The target was a copper chaperone from Cytophagales, possibly a single domain of it: MSQIEIFKTNVNNNSAAQKAVLHLSQDLPDYEFNFDLDDCDNVLRVMGSSINIERISRSMNQLGYECEVIS

The starting nanobody, numbered sequentially along the chain, was: QVQLQESGGGLVQAGGSLRLSCAASGNISGNSVMGWYRQAPGKEREFVAGIMSNGVLLYADSVKGRFTISRDNAKNTVYLQMNSLKPEDTAVYYCAVLVILTSRSVTATRYWGQGTQVTVSS

Co-folded model of the target and the binder:
């Protein structure tokens, strides 16, 4: 039952994305994360089961980034 | 591809100490964080402590001042010294490696050990 959710973000550089995946991975250890920085929406892909969209958005907001599901 | 073996768990009385070890085998390239998570019965798995490949140490607030993480680079092994143990520290402790690979995208991949039981009796 693995799912993928895709989020639009304003994470626009490699250093910010590395810090963000570190934070997300600590906060939400049962999900996997990928930032596609070539995408015009700077998408974050989250893979896992029972993906909690609000919790992912909150974790990104705590870092100071916008994060909105676009699936 | 990356295999992790924990050891050092067991039963200890409150106030006591334990030292966990995690030996990693396999190829770890790129930036990484080696460390520990724990899961108590009926709870979500939570971060405990980690050490980044650049040497930065990370601790959950609940363990700061009581737990110390360290690394033997030659053995590719991370240690968790757990002092002043409390019954609420009772959990299965999992070694984990987070590998962060950067290219046109940034991907985080996590590898888990099988876990070691730590039980703190009052």
């Amino acid at each position: 039952m693995s799912q993928i959710e895709i989020f639009k973000t304003n994470v626009n550089n490699n250093s910010a994305a590395q810090k963000a995946v570190l934070h997300l991975s600590q906060d939400l250890p049962d999900y996997e994360f990928n930032f596609d920085l070539d995408d015009c929406d700077n998408v974050l892909r989250v893979m896992g089961s029972s993906i909690n969209i609000e919790r992912i958005s909150r974790s990104m907001n705590q870092l100071g980034y916008e994060c909105e599901v676009i699936s | 591809q990356v295999q992790l073996q924990e050891s050092g768990g067991g039963l200890v009385q409150a106030g006591g100490s334990l030292r966990l070890s995690c030996a990693a085998s396999g190829n770890i390239s790129g930036n990484s964080v080696m460390g520990w998570y724990r899961q108590a019965p009926g709870k979500e798995r939570e971060f405990v402590a980690g050490i980044m490949s650049n040497g930065v140490l990370l601790y959950a607030d609940s363990v700061k001042g009581r737990f110390t993480i360290s690394r033997d680079n030659a053995k590719n092994t991370v240690y968790l010294q757990m002092n002043s143990l409390k019954p609420e520290d009772t959990a299965v402790y999992y070694c984990a490696v987070l590998v962060i690979l950067t290219s046109r995208s940034v991907t985080a991949t996590r590898y888990w050990g099988q876990g070691t039981q730590v039980t703190v009796s009052s």

All structures, and every verdict on whether binding rose, fell or held, came from computation rather than measurement.

## Mutant 1: L58T and V106H

Leu58 in CDR2 grazed target Gln26. Val106 in CDR3 sat against the target helix at Ala17, Gln18 and Val21 and paired backbones with target Phe35. Predicted binding became much weaker, and the mutant could not be placed reliably. A larger, polar histidine may fit that site poorly, though the mutations were not separated.

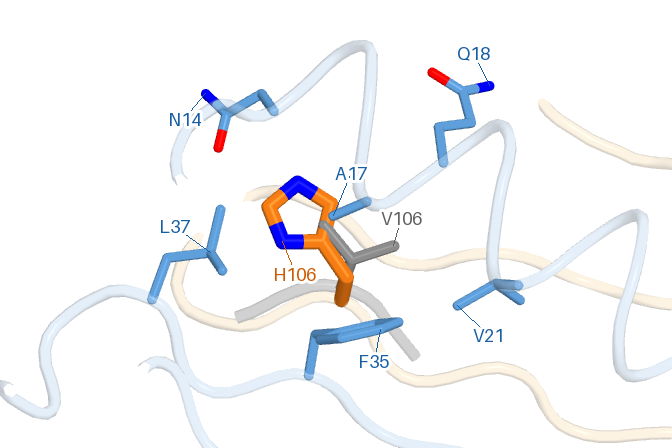
V106H, with the old side chain gray, the new one orange, and target residues including Ala17, Val21 and Phe35 blue. In every panel, a dashed line is a polar contact in that particular model; a bond that most other predictions lack is treated as absent in the text.

## Mutant 2: A108R

Ala108 in CDR3 touched target Val21 and hydrogen-bonded, backbone to backbone, with target Phe33. Arginine was predicted to destabilize the complex severely. No dependable pose emerged, but a long, charged side chain may be hard to accommodate between the target's helix and strand.

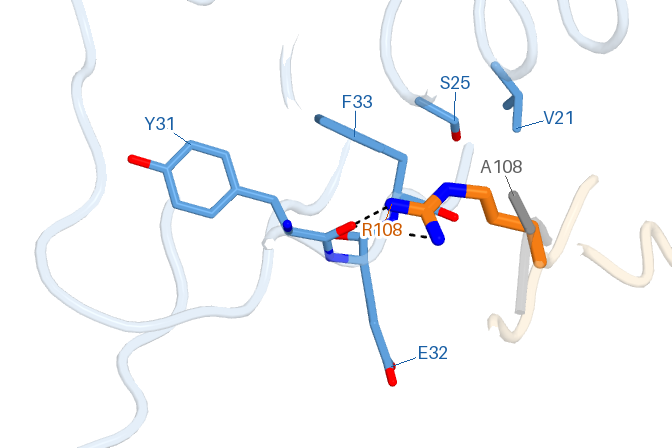
A108R near target Val21, Ser25 and Phe33.

## Mutant 3: N31E and A108V

Asn31 in CDR1 hydrogen-bonded to target Gln18, while Ala108 contacted target Val21 and Phe33. The modelled interaction got weaker. Glu31 lost the hydrogen bond, and Val108 stayed against target Val21 but lost the backbone pairing. Either loss could have contributed.

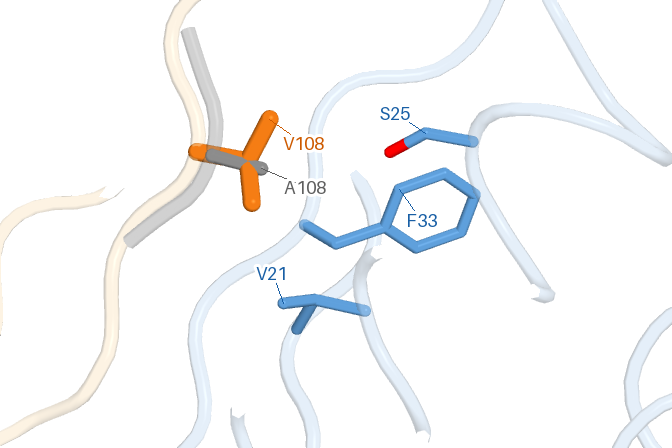
A108V beside target Val21, Ser25 and Phe33.

## Mutant 4: I100Q

Ile100 in CDR3 rested on target Val21. With glutamine, predicted binding was far weaker. The binder's placement became uncertain, perhaps because a polar amide is a poor partner for this hydrophobic patch.

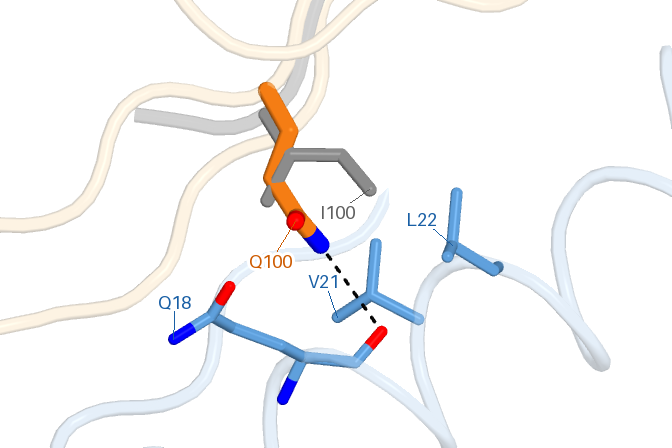
I100Q with target Gln18, Val21 and Leu22.

## Mutant 5: L58A

Leu58 made only glancing contact with target Gln26. Trimming it to alanine weakened the modelled interaction. Ala58 had no lasting contact, binder Met52 left target Leu22, and binder Arg110 lost its hydrogen bond to target Pro29. Leucine may therefore have supported neighbouring interface residues.

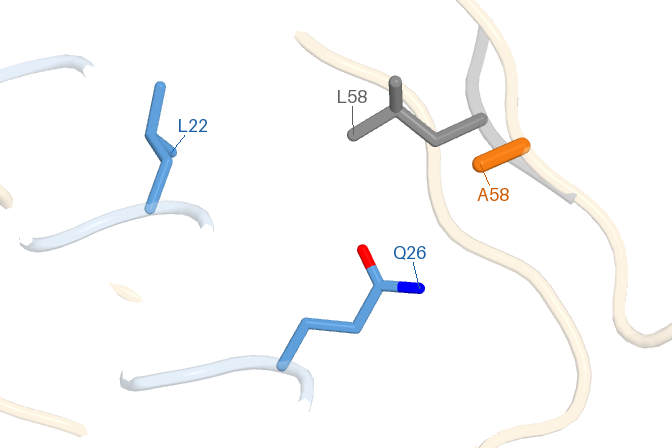
L58A near target Leu22 and Gln26.

## Mutant 6: L98I

Leu98 in CDR3 lay against Leu22 and Ser25 of the target helix. Isoleucine was predicted to destabilize the complex. It only brushed those residues, although binder Val33 picked up target Leu22. Branching closer to the backbone probably spoiled the fit.

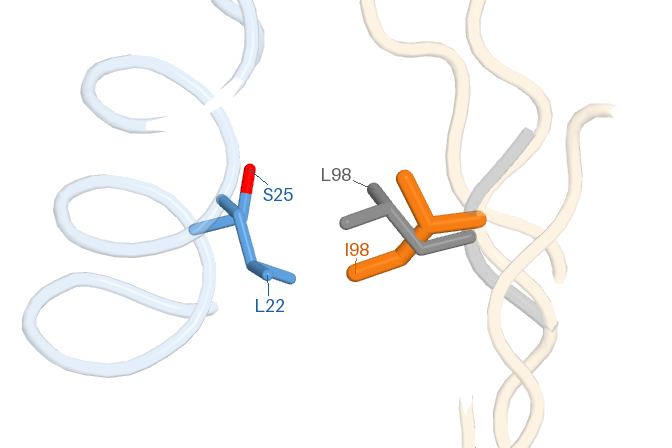
L98I facing target Leu22 and Ser25.

## Mutant 7: L98Y and I100Y

Together, Leu98 and Ile100 covered target Val21, Leu22 and Ser25. Predicted binding was weaker with the tyrosines. Tyr98 contacted target Val21 and Phe33 and hydrogen-bonded to Ser25, while Tyr100 reached target Gln18 and the Ala17 backbone. However, the binder shifted, losing contacts that included its Glu44 salt bridge to target Arg55. Making room for the rings apparently cost more than they returned.

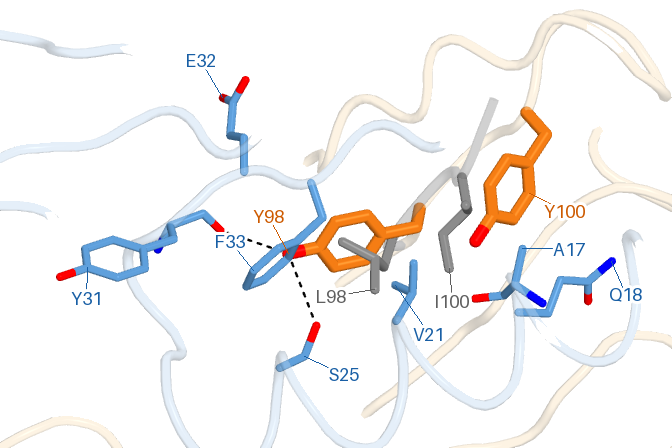
L98Y and I100Y near target Ala17, Val21 and Phe33, with the old binder overlaid on the new pose.

## Mutant 8: S103G

Ser103 in CDR3 hardly reached target Asn14. With glycine, the modelled interaction got much stronger, and this mutant became the parent. The Gly103 backbone hydrogen-bonded to target Asn14, and binder Arg104 gained a backbone pairing with target Leu37. Glycine permits backbone angles that other residues disfavor, which probably let the loop settle against the target.

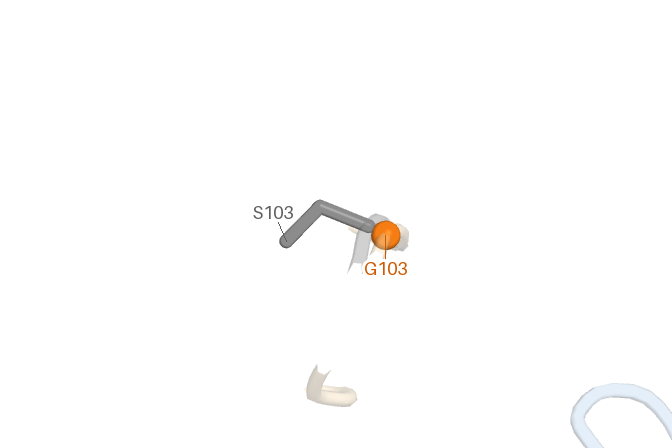
S103G, with no target residue close enough to be drawn.

## Mutant 9: A108N

Ala108 still touched target Val21 and paired with target Phe33. Asparagine left predicted binding about the same and was not kept. It preserved both contacts, touched target Glu32, and added hydrogen bonds to target Ser25 and the Phe33 backbone. The cost of stripping water from the amide may have cancelled those gains.

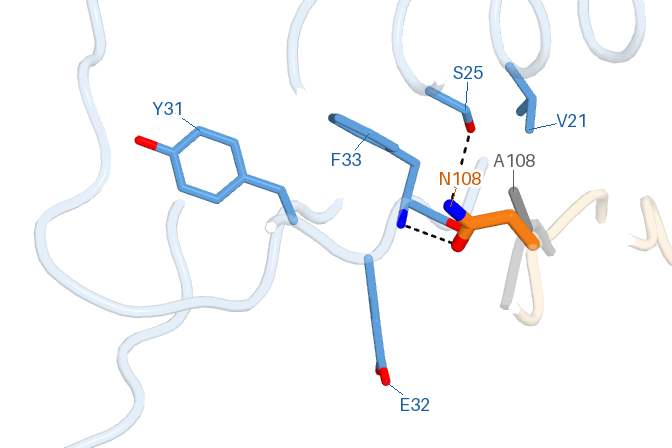
A108N among target Val21, Ser25, Glu32 and Phe33.

## Mutant 10: R104S

Arg104 in CDR3 formed a salt bridge with target Asp38 and paired backbones with target Leu37. The modelled interaction hardly changed with serine, so the parent stayed. The backbone pairing survived, while the salt bridge and binder Ser105's hydrogen bond to target Asn34 disappeared. The main chain seemingly mattered more here than the charge.

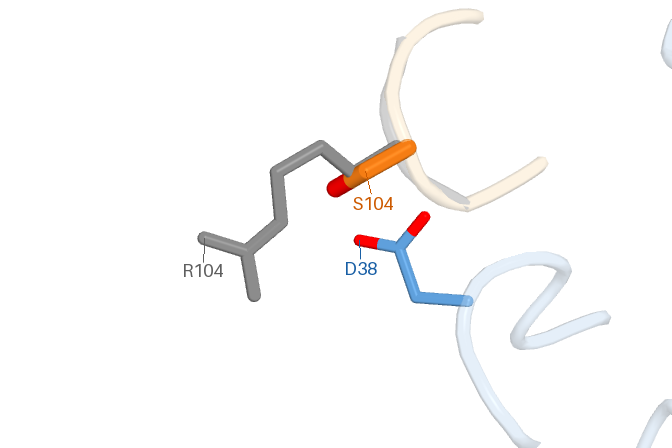
R104S beside target Asp38.

## Mutant 11: A108F

Phenylalanine replaced the small Ala108 next to target Val21 and Phe33. Predicted stability was essentially unchanged, and alanine was retained. The ring spread across target Val21, Ser25, Glu32 and Phe33, but the backbone pairing went, and binder Leu98, Ile100 and Gly103 lost contacts. Bulk was thus tolerated, apparently by trading old contacts for new.

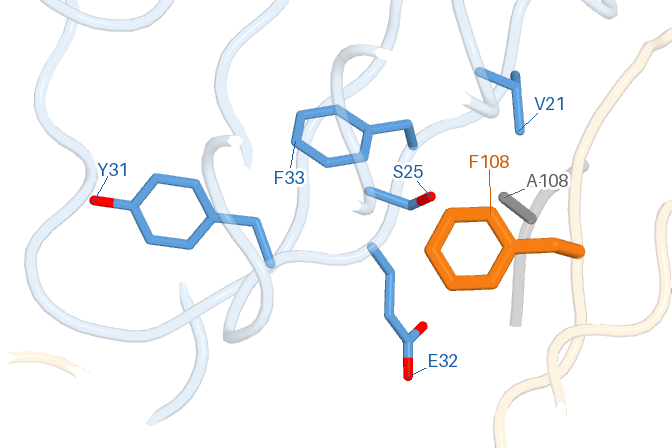
A108F with target Val21, Ser25, Glu32 and Phe33.

## Mutant 12: T107S and T109K

In CDR3, Thr107 hydrogen-bonded to Asn34 of the target strand, and Thr109 skimmed target Glu32. The pair was predicted to stabilize the complex, and both were carried forward. Ser107 rested against target Asn34 without the hydrogen bond, Lys109 found no consistent partner, and binder Ile100 moved from target Val21 to Gln18. These contacts do not explain the gain.

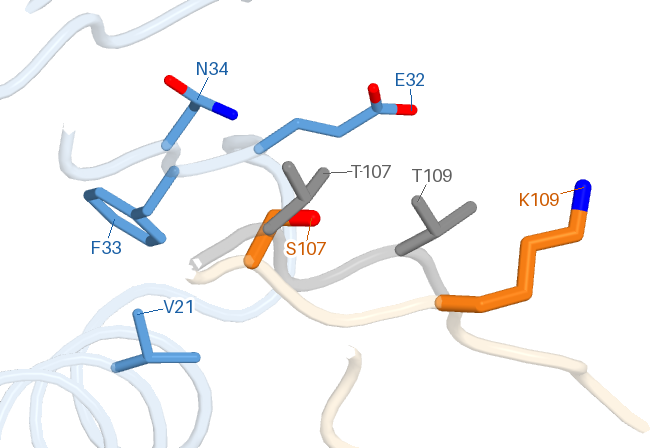
T107S and T109K along target Glu32, Phe33 and Asn34.

## Mutant 13: S107E

The parent's Ser107 leaned on target Asn34. Glutamate made predicted binding weaker, even though it kept that contact and added a hydrogen bond. Its negative charge may have been unwelcome beside a target strand carrying Glu32 and Asp36.

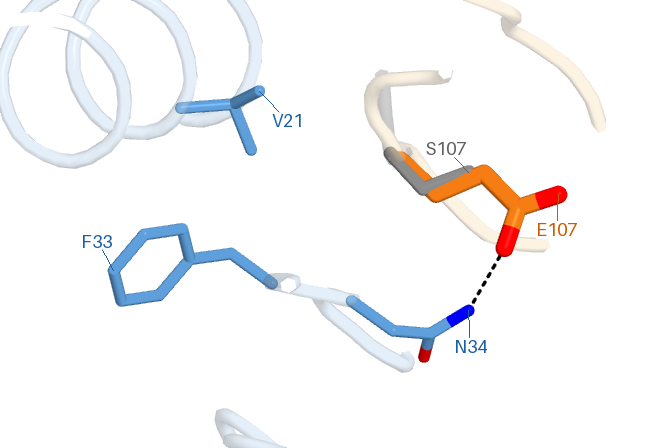
S107E near target Phe33 and Asn34.

## Mutant 14: R110N

Arg110 in CDR3 lay against target Ser25 and Pro29 and hydrogen-bonded to both backbones. Asparagine strengthened the modelled interaction, giving a new parent. Asn110 kept only the hydrogen bond to target Pro29, but binder Ile100 returned to target Val21, and binder Gly103 and Val106 engaged target Asn14. The shorter side chain may have let the rest of CDR3 seat better.

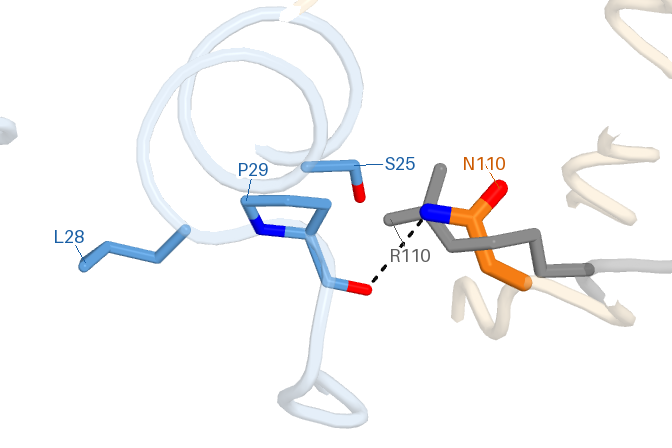
R110N beside target Ser25, Leu28 and Pro29.

## Mutant 15: I100N and V106L

Ile100 touched target Val21, and Val106 nestled among target Asn14, Ala17, Gln18 and Val21. Predicted binding was far weaker for the double mutant. Asn100 made no stable contact, Leu106 no longer touched target Asn14, and binder Asn31 and Thr102 let go of target Gln18. Lost hydrophobic packing and added bulk may both have contributed.

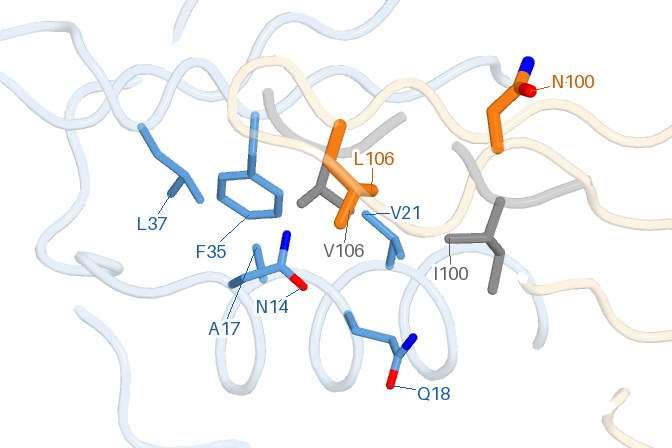
V106L and I100N near target Asn14, Gln18 and Val21.

## Mutant 16: V106L

Here Val106, seated on the target helix, changed while Ile100 remained. The modelled interaction got weaker, though less than in the double mutant, suggesting that I100N had done additional harm. Leu106 kept the backbone pairing with target Phe35, but binder Asn31 and Thr102 again lost target Gln18, and Gly103 lost its bond to target Asn14. The longer side chain probably nudged its neighbours away.

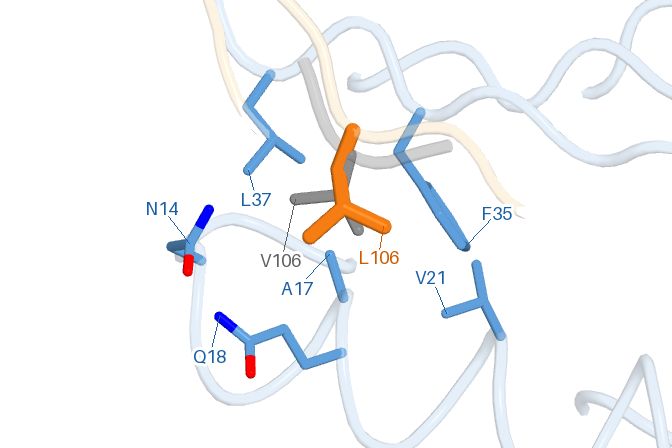
V106L among target Ala17, Gln18, Val21 and Phe35.

## Mutant 17: K109T

In this parent, Lys109 touched target Glu32. Restoring threonine made no appreciable difference to predicted binding, and lysine stayed. Thr109 kept the contact and added a hydrogen bond. A positive charge seemed unnecessary here, hinting that T107S drove the earlier gain, although the parent had since changed.

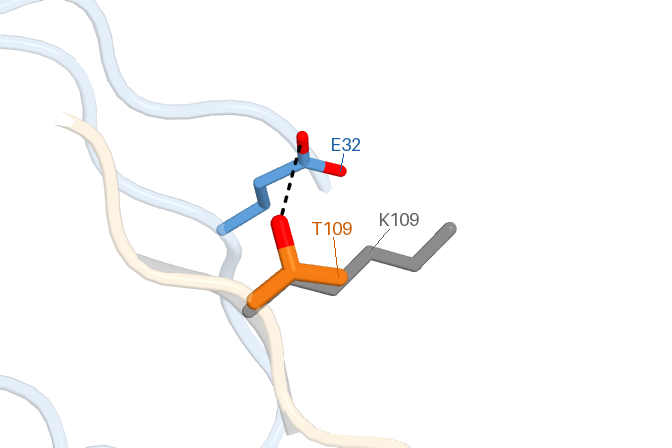
K109T next to target Glu32.

## Mutant 18: L98Q

Leu98 now rested on target Ser25. Glutamine was predicted to destabilize the complex. It merely grazed target Leu22 and Ser25, while binder Val106 lost target Asn14 and Val21. As with the other replacements here, leucine's particular nonpolar shape seemed to suit the helix better.

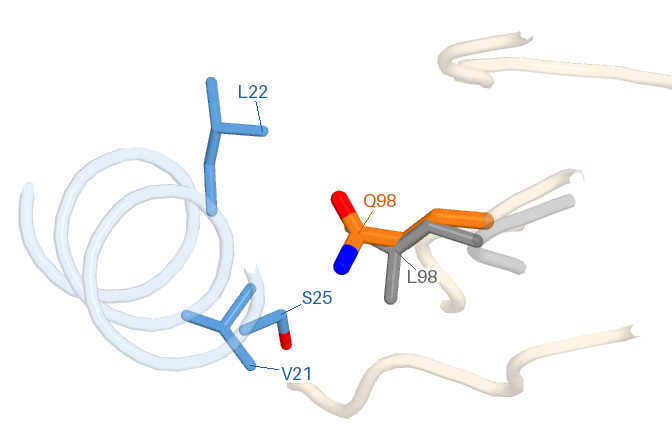
L98Q facing target Val21, Leu22 and Ser25.

## Mutant 19: V106F

Val106 contacted the target helix from Asn14 to Val21. With phenylalanine, the modelled interaction got much weaker. Phe106 still paired with target Phe35 but lost Val21, and the backbone bonds from binder Gly103 and Arg104 to target Asn14 and Leu37 vanished. The ring was probably too large for the loop to lie close.

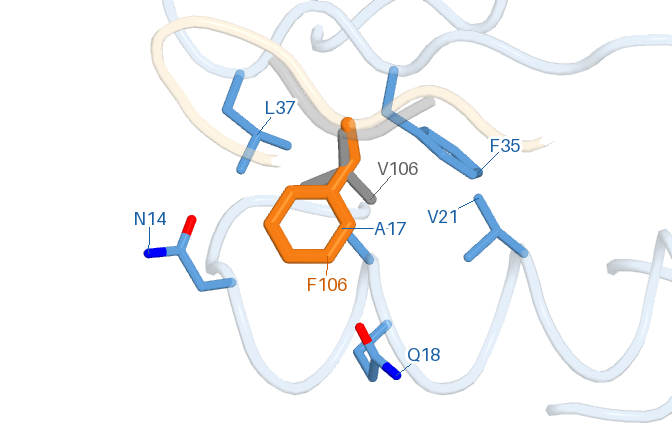
V106F with target Asn14, Val21, Phe35 and Leu37.

## What the predictions favor

The best design carried S103G, T107S, T109K and R110N, and its predicted binding was far stronger than the starting nanobody's, with a confidently modelled interface.

Its sequence was: QVQLQESGGGLVQAGGSLRLSCAASGNISGNSVMGWYRQAPGKEREFVAGIMSNGVLLYADSVKGRFTISRDNAKNTVYLQMNSLKPEDTAVYYCAVLVILTGRSVSAKNYWGQGTQVTVSS

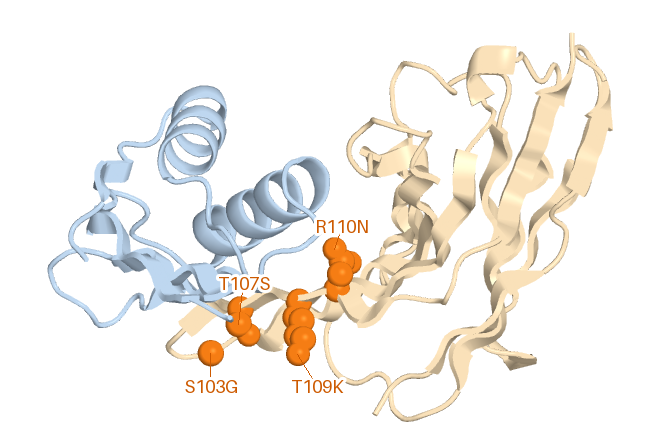
The final complex, with the target pale blue, the binder pale orange and the mutated side chains as orange spheres.

The predictions favor a CDR3 that pairs its backbone with target Phe33, Phe35 and Leu37 while laying aliphatic side chains on the adjacent helix. On the binder, that means compact Val106, Ile100 and Leu98, supported by Leu58 in CDR2. They also favor glycine at 103, asparagine over arginine at 110, and probably serine at 107. Framework residues Tyr37, Phe47 and Trp112 met the target around Ser25 to Pro29, and binder Glu44 and Arg45 formed salt bridges with target Arg55 and Asp30, but none of these was mutated.

Binder positions 104 and 109 tolerated losing their charge, and 108 accepted asparagine or phenylalanine without benefit. The models disfavor larger residues at 106, polar ones at 98 or 100, a shortened side chain at 58, glutamate at 107 and arginine at 108. Extra contacts at one residue often brought no predicted gain, so the fit of the whole loop appears to matter more.